The target is large ribosomal subunit protein eL22 from Hexamitinae.

Target sequence: MSKTLKSNFVVDFSAVVSELQVNVNQFVEYLNGKFRVNNRLGRTAQNLQTSINGNLLTLKSETYEFPKSYVRFLVKKFLATANNAAYRDAFRVVAHPKDKNTYVVKADVYNNEEEDKE

Starting binder: SALEDLIRKAREFLSAPEEYAYVKAVVAEVRLKQLIKQTKDPEIAKKLRKIYREMKRTIRLDSLKEARRKMKKVIRKLEKVLEEIRRQQ

The predicted pose of the binder on its target:
């Protein structure tokens, strides 16, 4: 009998990977260093299962329940630091319209007007 | 050159599928902002800053069709700056 997952999310990077010097594997490596379990680092291998299918990343855990907002936070933080922070606020992570557990990374053109400081 | 690369990216906005188009526009905007910071000639930098402000307004229009129409004008202005730089070399 399969164990019930405590967390199961998908992140779709398709729109951004061709334009940035990043790929899904780099995000997985980022998670290994930044993903916190009970507010502590270094527990990713024991608690987070990752799988990659093209530009889709699946994040699963049988042992740790984390909110979808944490996934959004980590994806945004990763994208903000890539390319020497050149794209800090350029992207947003939104729920897929048909699958609430799937996030899609998109351009955030509407967010830059008030954050564009010299 | 960095200016040639960002012009190429802005042209990709004109024809890319909608779901990818705005990523290309944001990349062009960011590259233009970076280019301005690296531009030492104050007259060139001034022209690029004016174009940068126009590009920012353009990608925030409500209509992709209208944004593409205005982006063509932005690209022509960038090409004139590129020609000016080439004449100085």
């Amino acid at each position: 009998m399969s164990k019930t997952l405590k967390s199961n999310f998908v992140v779709d990077f398709s729109a951004v990977v061709s334009e940035l010097q990043v790929n899904v594997n780099q995000f997985v490596e980022y998670l290994n260093g930044k993903f916190r379990v009970n507010n502590r680092l270094g527990r990713t291998a024991q608690n987070l299962q990752t799988s990659i299918n093209g530009n889709l990343l699946t994040l699963k855990s049988e042992t740790y329940e984390f909110p979808k907002s944490y996934v959004r936070f980590l994806v945004k933080k990763f994208l903000a630091t890539a390319n020497n922070a050149a794209y800090r606020d350029a992207f947003r992570v939104v729920a897929h319209p048909k699958d609430k557990n799937t996030y899609v990374v998109k351009a955030d053109v509407y967010n830059n007007e008030e954050e564009d400081k010299e | 050159s960095a200016l040639e690369d960002l012009i190429r990216k802005a042209r990709e906005f004109l024809s890319a599928p909608e779901e990818y188009a705005y990523v290309k526009a944001v990349v062009a905007e960011v590259r233009l902002k970076q280019l301005i910071k690296q531009t030492k000639d104050p007259e060139i930098a001034k022209k690029l800053r004016k174009i940068y402000r126009e590009m920012k307004r353009t990608i925030r229009l409500d209509s992709l069709k209208e944004a593409r129409r205005k982006m063509k004008k932005v690209i022509r202005k960038l090409e004139k700056v590129l020609e000016e730089i080439r004449r100085q070399q």

All structures here are computed models, and the effects on binding are estimates that no experiment has checked.

## Mutant 1: E29K

The first substitution reverses the charge of Glu29, in the binder's second helix. The starting design has no reliable docked position, so there are no earlier contacts to describe. The mutant scores above it and becomes the template. Lys29 hydrogen bonds to target Asn112, in a tail rich in glutamate and aspartate, where a positive side chain is probably more welcome than another acid.

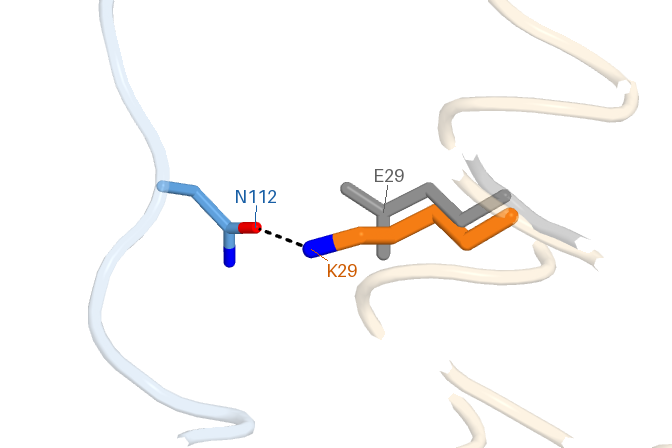
E29K beside target Asn112, with the old side chain gray, the new one orange and target residues blue. Dashes in these pictures mark polar contacts in a single prediction; only those that persist from model to model count as bonds in the text.

## Mutant 2: K33M+K56F

Both binder lysines face the target's tail. Lys33, in helix 2, forms a salt bridge with Glu113 and rests on Glu115, while Lys56, in helix 3, pairs with Asp116. The double mutant ranks better and is carried forward.

Met33 lies against target Glu114, and Phe56 against Tyr110 and Glu113. Binder Lys37 and Arg49 pick up salt bridges to the tail, while Arg60 loses its backbone hydrogen bonds with the target. Nonpolar packing may be worth more here than the exposed charge pairs it replaces, though the two substitutions cannot be judged separately.

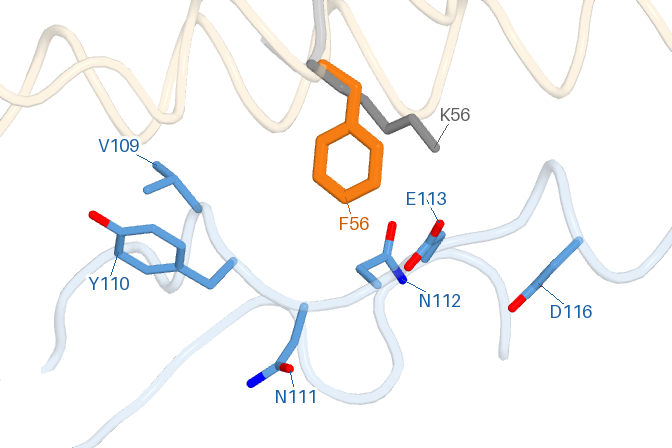
K56F with target residues Val109 through Glu113, and Asp116.

## Mutant 3: K9F

Lys9, in the binder's first helix, makes a salt bridge with target Glu19. With phenylalanine there, the design scores below the template. The ring only grazes Glu19 and cannot complement its charge, which is the likely cost, although contacts along the target's tail also rearrange.

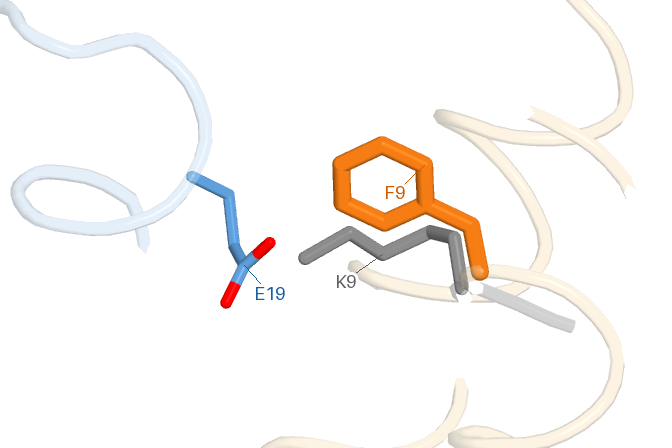
K9F next to target Glu19.

## Mutant 4: I59Y

Binder Ile59, in helix 3, sits against target Val109. Replacing it with tyrosine is predicted to be very harmful, and the model no longer places the binder with confidence. A long ring with a polar tip may simply not fit where two compact aliphatic side chains meet.

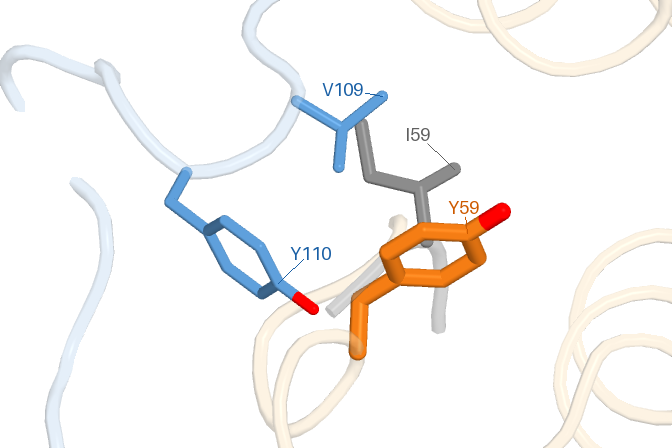
I59Y with target Val109 and Tyr110.

## Mutant 5: Y20Q+I59A

This mutant trims binder Ile59, the partner of target Val109, and replaces Tyr20, which lies in helix 2 against target Ser14 and Ala15. It ranks far worse, again without a dependable binding mode. Alanine is plausibly too short to reach Val109, but the glutamine could share the blame.

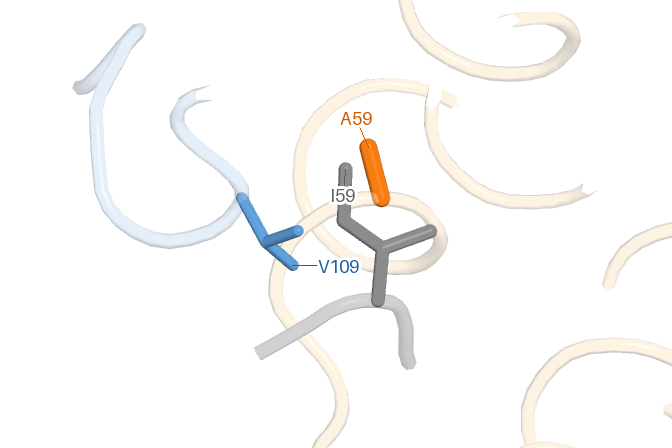
I59A opposite target Val109.

## Mutant 6: Y20F

Here binder Tyr20, resting on target Ser14 and Ala15, loses just its hydroxyl. The change is predicted to be harmless but no improvement, so the template keeps its tyrosine. Phe20 covers the same target residues, suggesting that the hydroxyl contributes little.

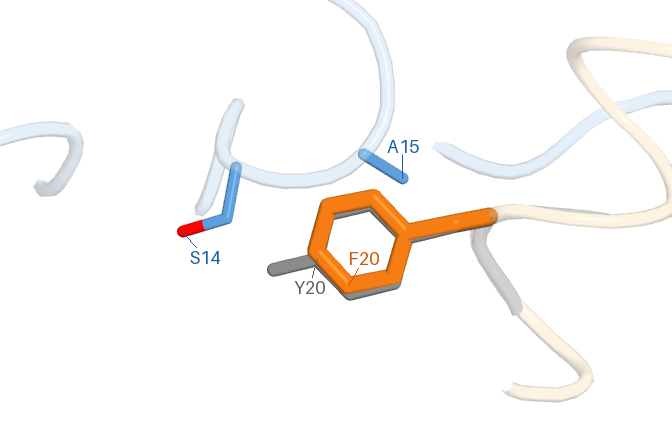
Y20F against target Ser14 and Ala15.

## Mutant 7: A16Y

Ala16 lies in the loop between the binder's first two helices and has no consistent contact with the target. The tyrosine mutant scores above the template and takes its place.

Tyr16 makes no lasting contact either. Elsewhere, binder Val26 settles onto target Ala90 and Val109, Lys29 moves from Asn112 to the backbone of Asn111, and Lys37 and Arg49 lose salt bridges. The same shifts accompany K9F, which fares worse, so the contacts do not explain this gain.

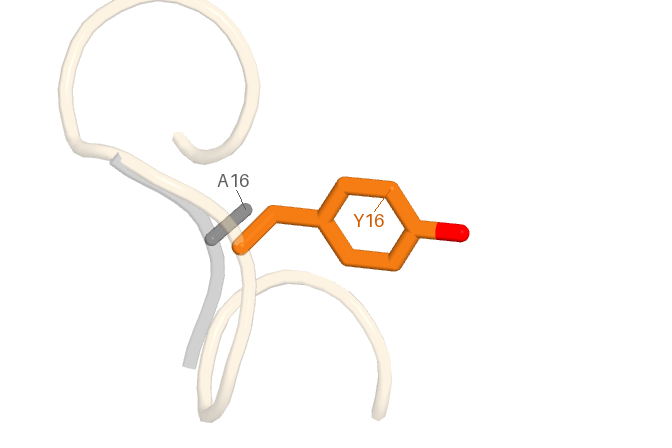
A16Y, with no target residue near enough to be drawn.

## Mutant 8: Y52R+R60Q

Both positions are in the binder's third helix. Tyr52 hydrogen bonds to target Asn112 and Glu113, including the latter's backbone, and leans on Glu114; Arg60 lies across Val109 and Tyr110. Together the substitutions rank worse than the template.

Arg52 keeps a hydrogen bond to Asn112 and forms a salt bridge with Glu113, but gives up the backbone bond and the packing. Gln60 touches only Tyr110, and binder Glu19 loses its salt bridge to target Lys106. This mutant alone cannot show which substitution is responsible.

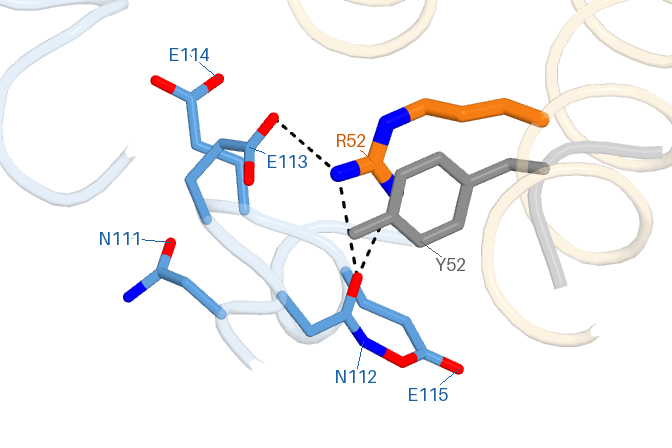
Y52R with the target stretch from Asn111 to Glu115.

## Mutant 9: R60Q

Binder Arg60, which contacts target Val109 and Tyr110, now changes by itself. The result is about level with the template, which stays as it is. Gln60 preserves both contacts, so the position seems to need the side chain's carbon stem more than its charge.

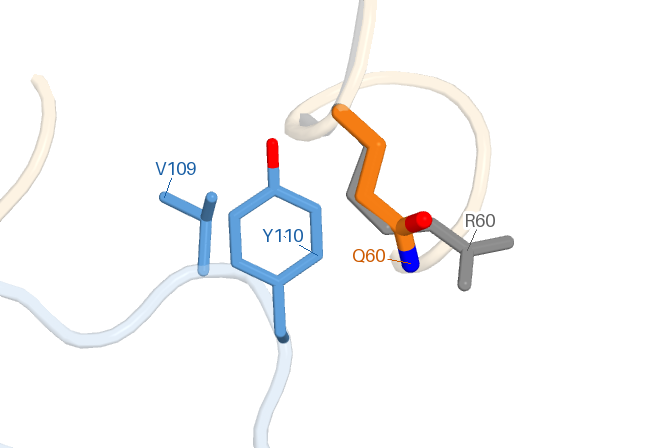
R60Q with target Val109 and Tyr110.

## Mutant 10: Y52R

The other half of the pair replaces binder Tyr52, with its hydrogen bonds and packing along target Asn112 to Glu114. It scores far below the template. Arg52 pairs instead with Glu118 at the target's very end, while binder Lys29, Met33 and Arg49 lose contacts with Glu113 or Glu114. The ring probably helps seat the tail in a way that a flexible arginine does not, despite its suitable charge.

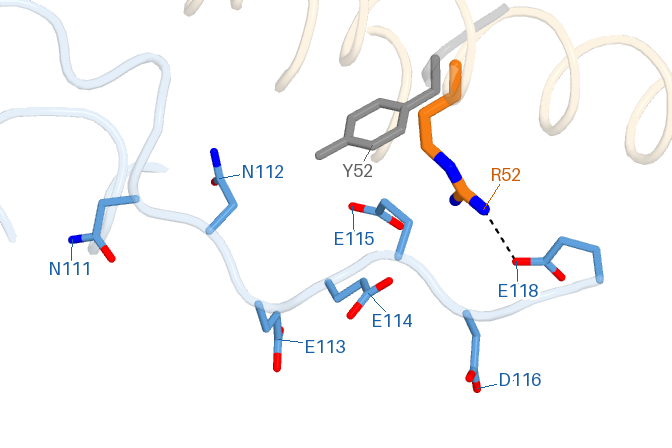
Y52R with target Asn111 through Asp116, and Glu118.

## Mutant 11: L6I+Y52R

Binder Tyr52, the partner of target Asn112 to Glu114, again becomes arginine, this time with a change at Leu6, a helix 1 residue that makes no regular target contact. The combination is predicted to be harmful. Ile6 also stays off the target, while Arg52 pairs with Glu113 and touches Glu114 without restoring the tyrosine's hydrogen bonds. Nothing at position 6 explains why the penalty is milder than for Y52R alone.

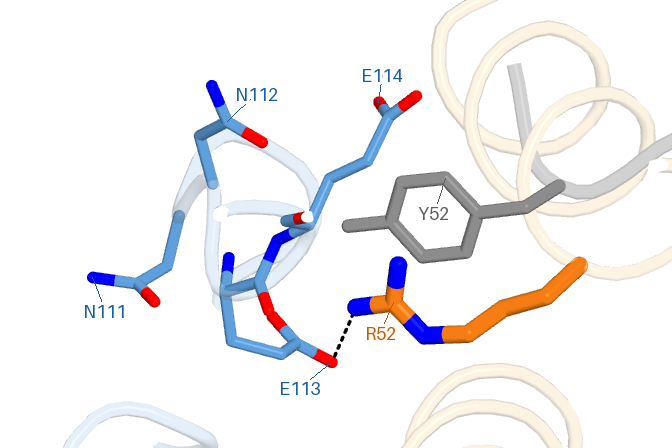
Y52R beside target Asn111 through Glu114.

## Mutant 12: Y52R+I59L

The same replacement of binder Tyr52, along the target's tail, is joined by a conservative swap of Ile59, which touches target Val109. This mutant ranks worse than the template. Leu59 maintains the Val109 contact, but Arg52 now pairs with Asp116, and binder Lys29 and Met33 let go of Glu113. Arginine's shifting choice of partner suggests that it finds acids easily without fixing the tail in any one arrangement.

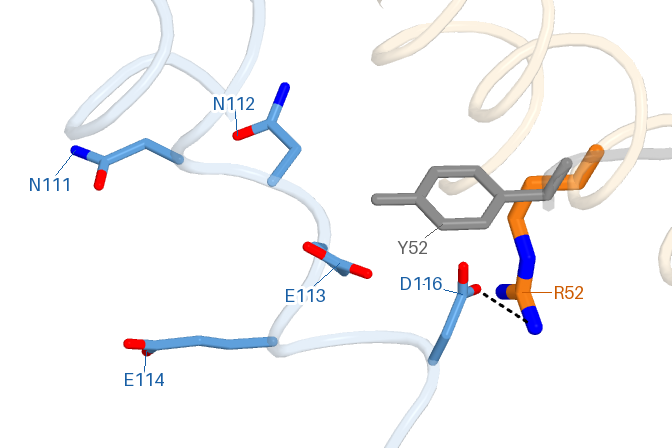
Y52R with target Asn111 through Glu114, and Asp116.

## Mutant 13: D62P

Asp62 sits in the binder loop after helix 3, with no persistent target contact. Proline there scores below the template. It does not engage the target either, yet binder Lys29 and Met33 lose their hold on the tail and Phe56 gains a contact with target Glu115. The effect is presumably indirect, perhaps through proline's restriction of the loop backbone.

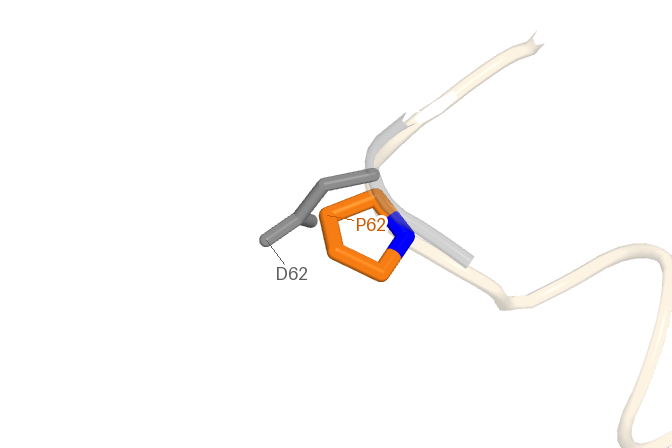
D62P, with no target residue close enough to show.

## Mutant 14: Y20E+R31D+Q34E

These substitutions place acids along the binder's second helix. Beforehand, Tyr20 rests on target Ser14 and Ala15, Arg31 hydrogen bonds to Tyr87, and Gln34 touches Ala86. The triple mutant is predicted to be helpful and becomes the template.

Glu20 retains Ala15 and adds a hydrogen bond to target Ser18. Asp31 both hydrogen bonds to Tyr87 and packs against it, and Glu34 stays on Ala86. Binder Arg8 gains a salt bridge with target Glu19 and Val27 meets Phe91, although Lys29 and Met33 release Glu113. Carboxylates are good acceptors for serine and tyrosine hydroxyls, which may help seat the helix, but no single substitution can be credited.

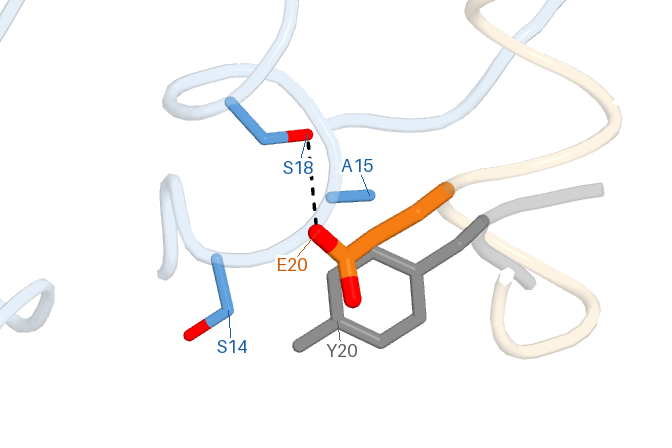
Y20E with target Ser14, Ala15 and Ser18.

## Mutant 15: R60P

In this template, binder Arg60 lies against target Tyr110. The proline mutant ranks far worse and has no trustworthy docked position. Since glutamine was tolerated here, lost charge is an unlikely cause. Proline lacks both a long side chain and a backbone NH, and may distort the end of helix 3 beside Ile59.

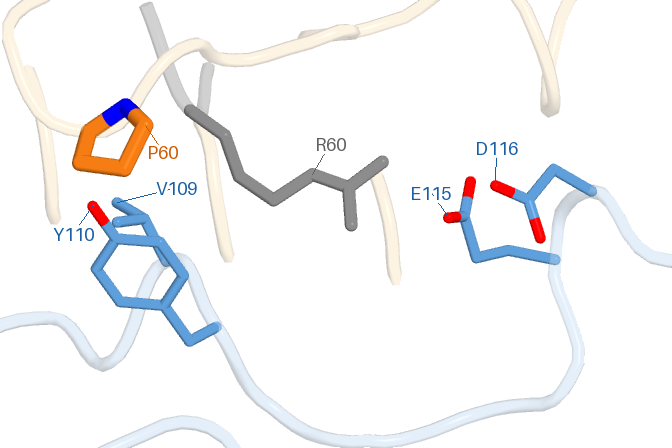
R60P laid onto the template's pose, with target Val109, Tyr110, Glu115 and Asp116.

## Mutant 16: K24Q

Binder Lys24, in helix 2, lies along target Glu19 and forms a salt bridge with it. Glutamine is predicted to be strongly harmful. Gln24 still touches Glu19 and hydrogen bonds to it, but binder Arg8 and Lys9 lose their salt bridges to that residue too. Lys24 appears to organize a positive cluster around the glutamate, and renewed contacts with target Glu113 do not make up for its loss.

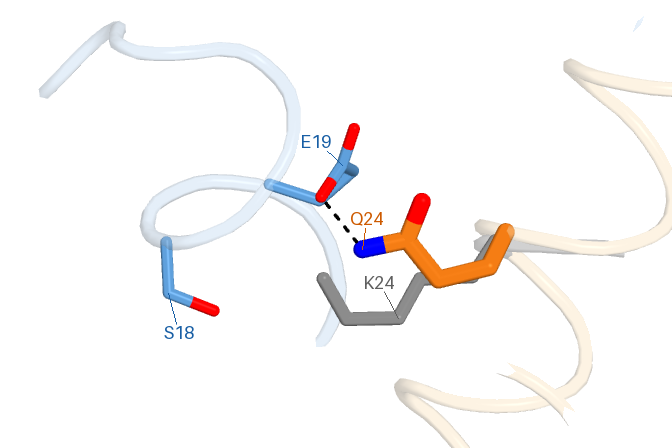
K24Q with target Ser18 and Glu19.

## Mutant 17: Y22F

Tyr22, also in the binder's second helix, contacts target Val109. Removing its hydroxyl leaves the design scoring below the template. Phe22 still touches Val109, so the local contacts offer no explanation. Farther along, binder Val27 loses target Phe91, Lys29 loses its hydrogen bond to Asn111, and Glu34 comes close to the like-charged Glu113, hinting at a less favorable seating of the helix.

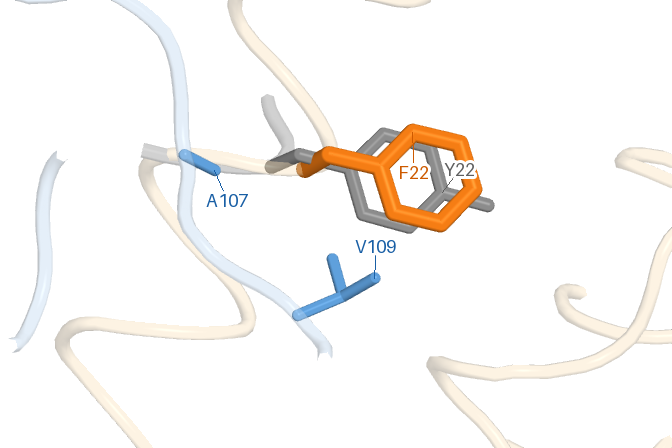
Y22F with target Ala107 and Val109.

## Mutant 18: Y16M+Y52Q

Two binder tyrosines change together: Tyr16, which just brushes target Ser18, and Tyr52, which now rests on Glu115. The mutant ranks far worse than the template. Neither new residue holds a contact with the target, and binder Arg8 loses its salt bridge to Glu19. The earlier results favor tyrosine at both positions, so either substitution could contribute.

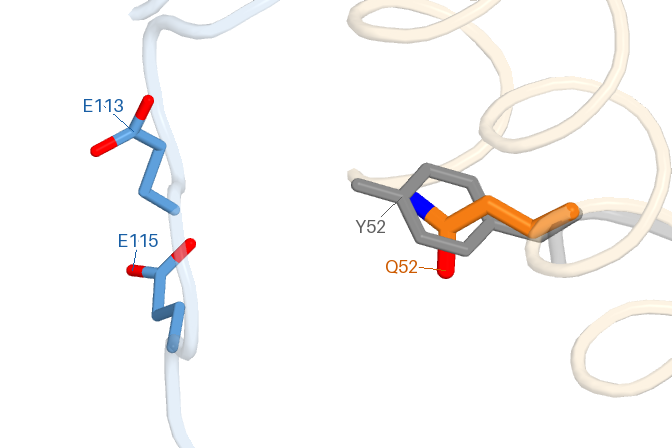
Y52Q with target Glu113 and Glu115.

## The resulting design and its interface

The best design is mutant 14, carrying A16Y+Y20E+E29K+R31D+K33M+Q34E+K56F. It ranks far better than the starting binder and has a confidently predicted interface.

Final binder: SALEDLIRKAREFLSYPEEEAYVKAVVAKVDLMELIKQTKDPEIAKKLRKIYREMFRTIRLDSLKEARRKMKKVIRKLEKVLEEIRRQQ

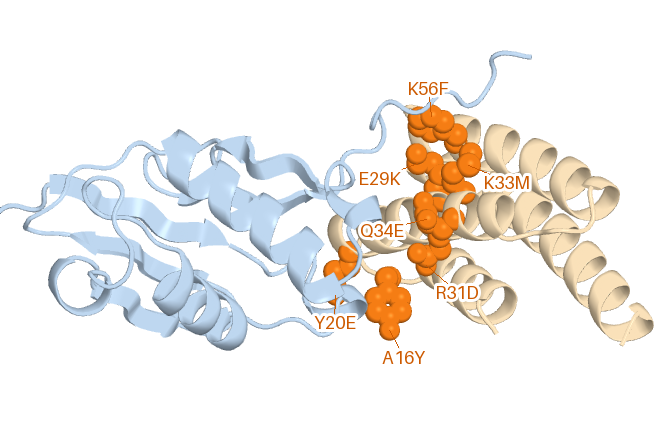
The whole final complex, with the target pale blue, the binder pale orange and the side chains that differ from the start as orange spheres.

The predictions favor a compact nonpolar center. Binder Val23, Val26, Val27 and Val30 cover a target surface made of Ala15, Val16, Ala86, Tyr87, Ala90, Phe91, Ala107 and Val109, though these valines were never varied. Binder Tyr22 and Ile59 also close on Val109, while Phe56 and Arg60 meet Tyr110. Position 59 seems to need a medium aliphatic side chain, position 22 prefers tyrosine to phenylalanine, and position 60 accepts arginine or glutamine.

Around that center, the models favor positive charge facing target Glu19, supplied by binder Arg8, Lys9 and Lys24. Binder acids suit other parts of the rim, with Glu19 pairing with target Lys106, and Glu20 and Asp31 hydrogen bonding to Ser18 and Tyr87. Toward the target's acidic tail, the preferred residues are lysine at binder position 29 and tyrosine at 52. Tyrosine is also favored at 16, for reasons the contacts leave open.

The changes predicted to be worth avoiding are neutralizing binder Lys9 or Lys24, putting a bulky ring at 59, introducing proline at 60 or 62, and trading Tyr52 for an arginine simply because the tail is acidic.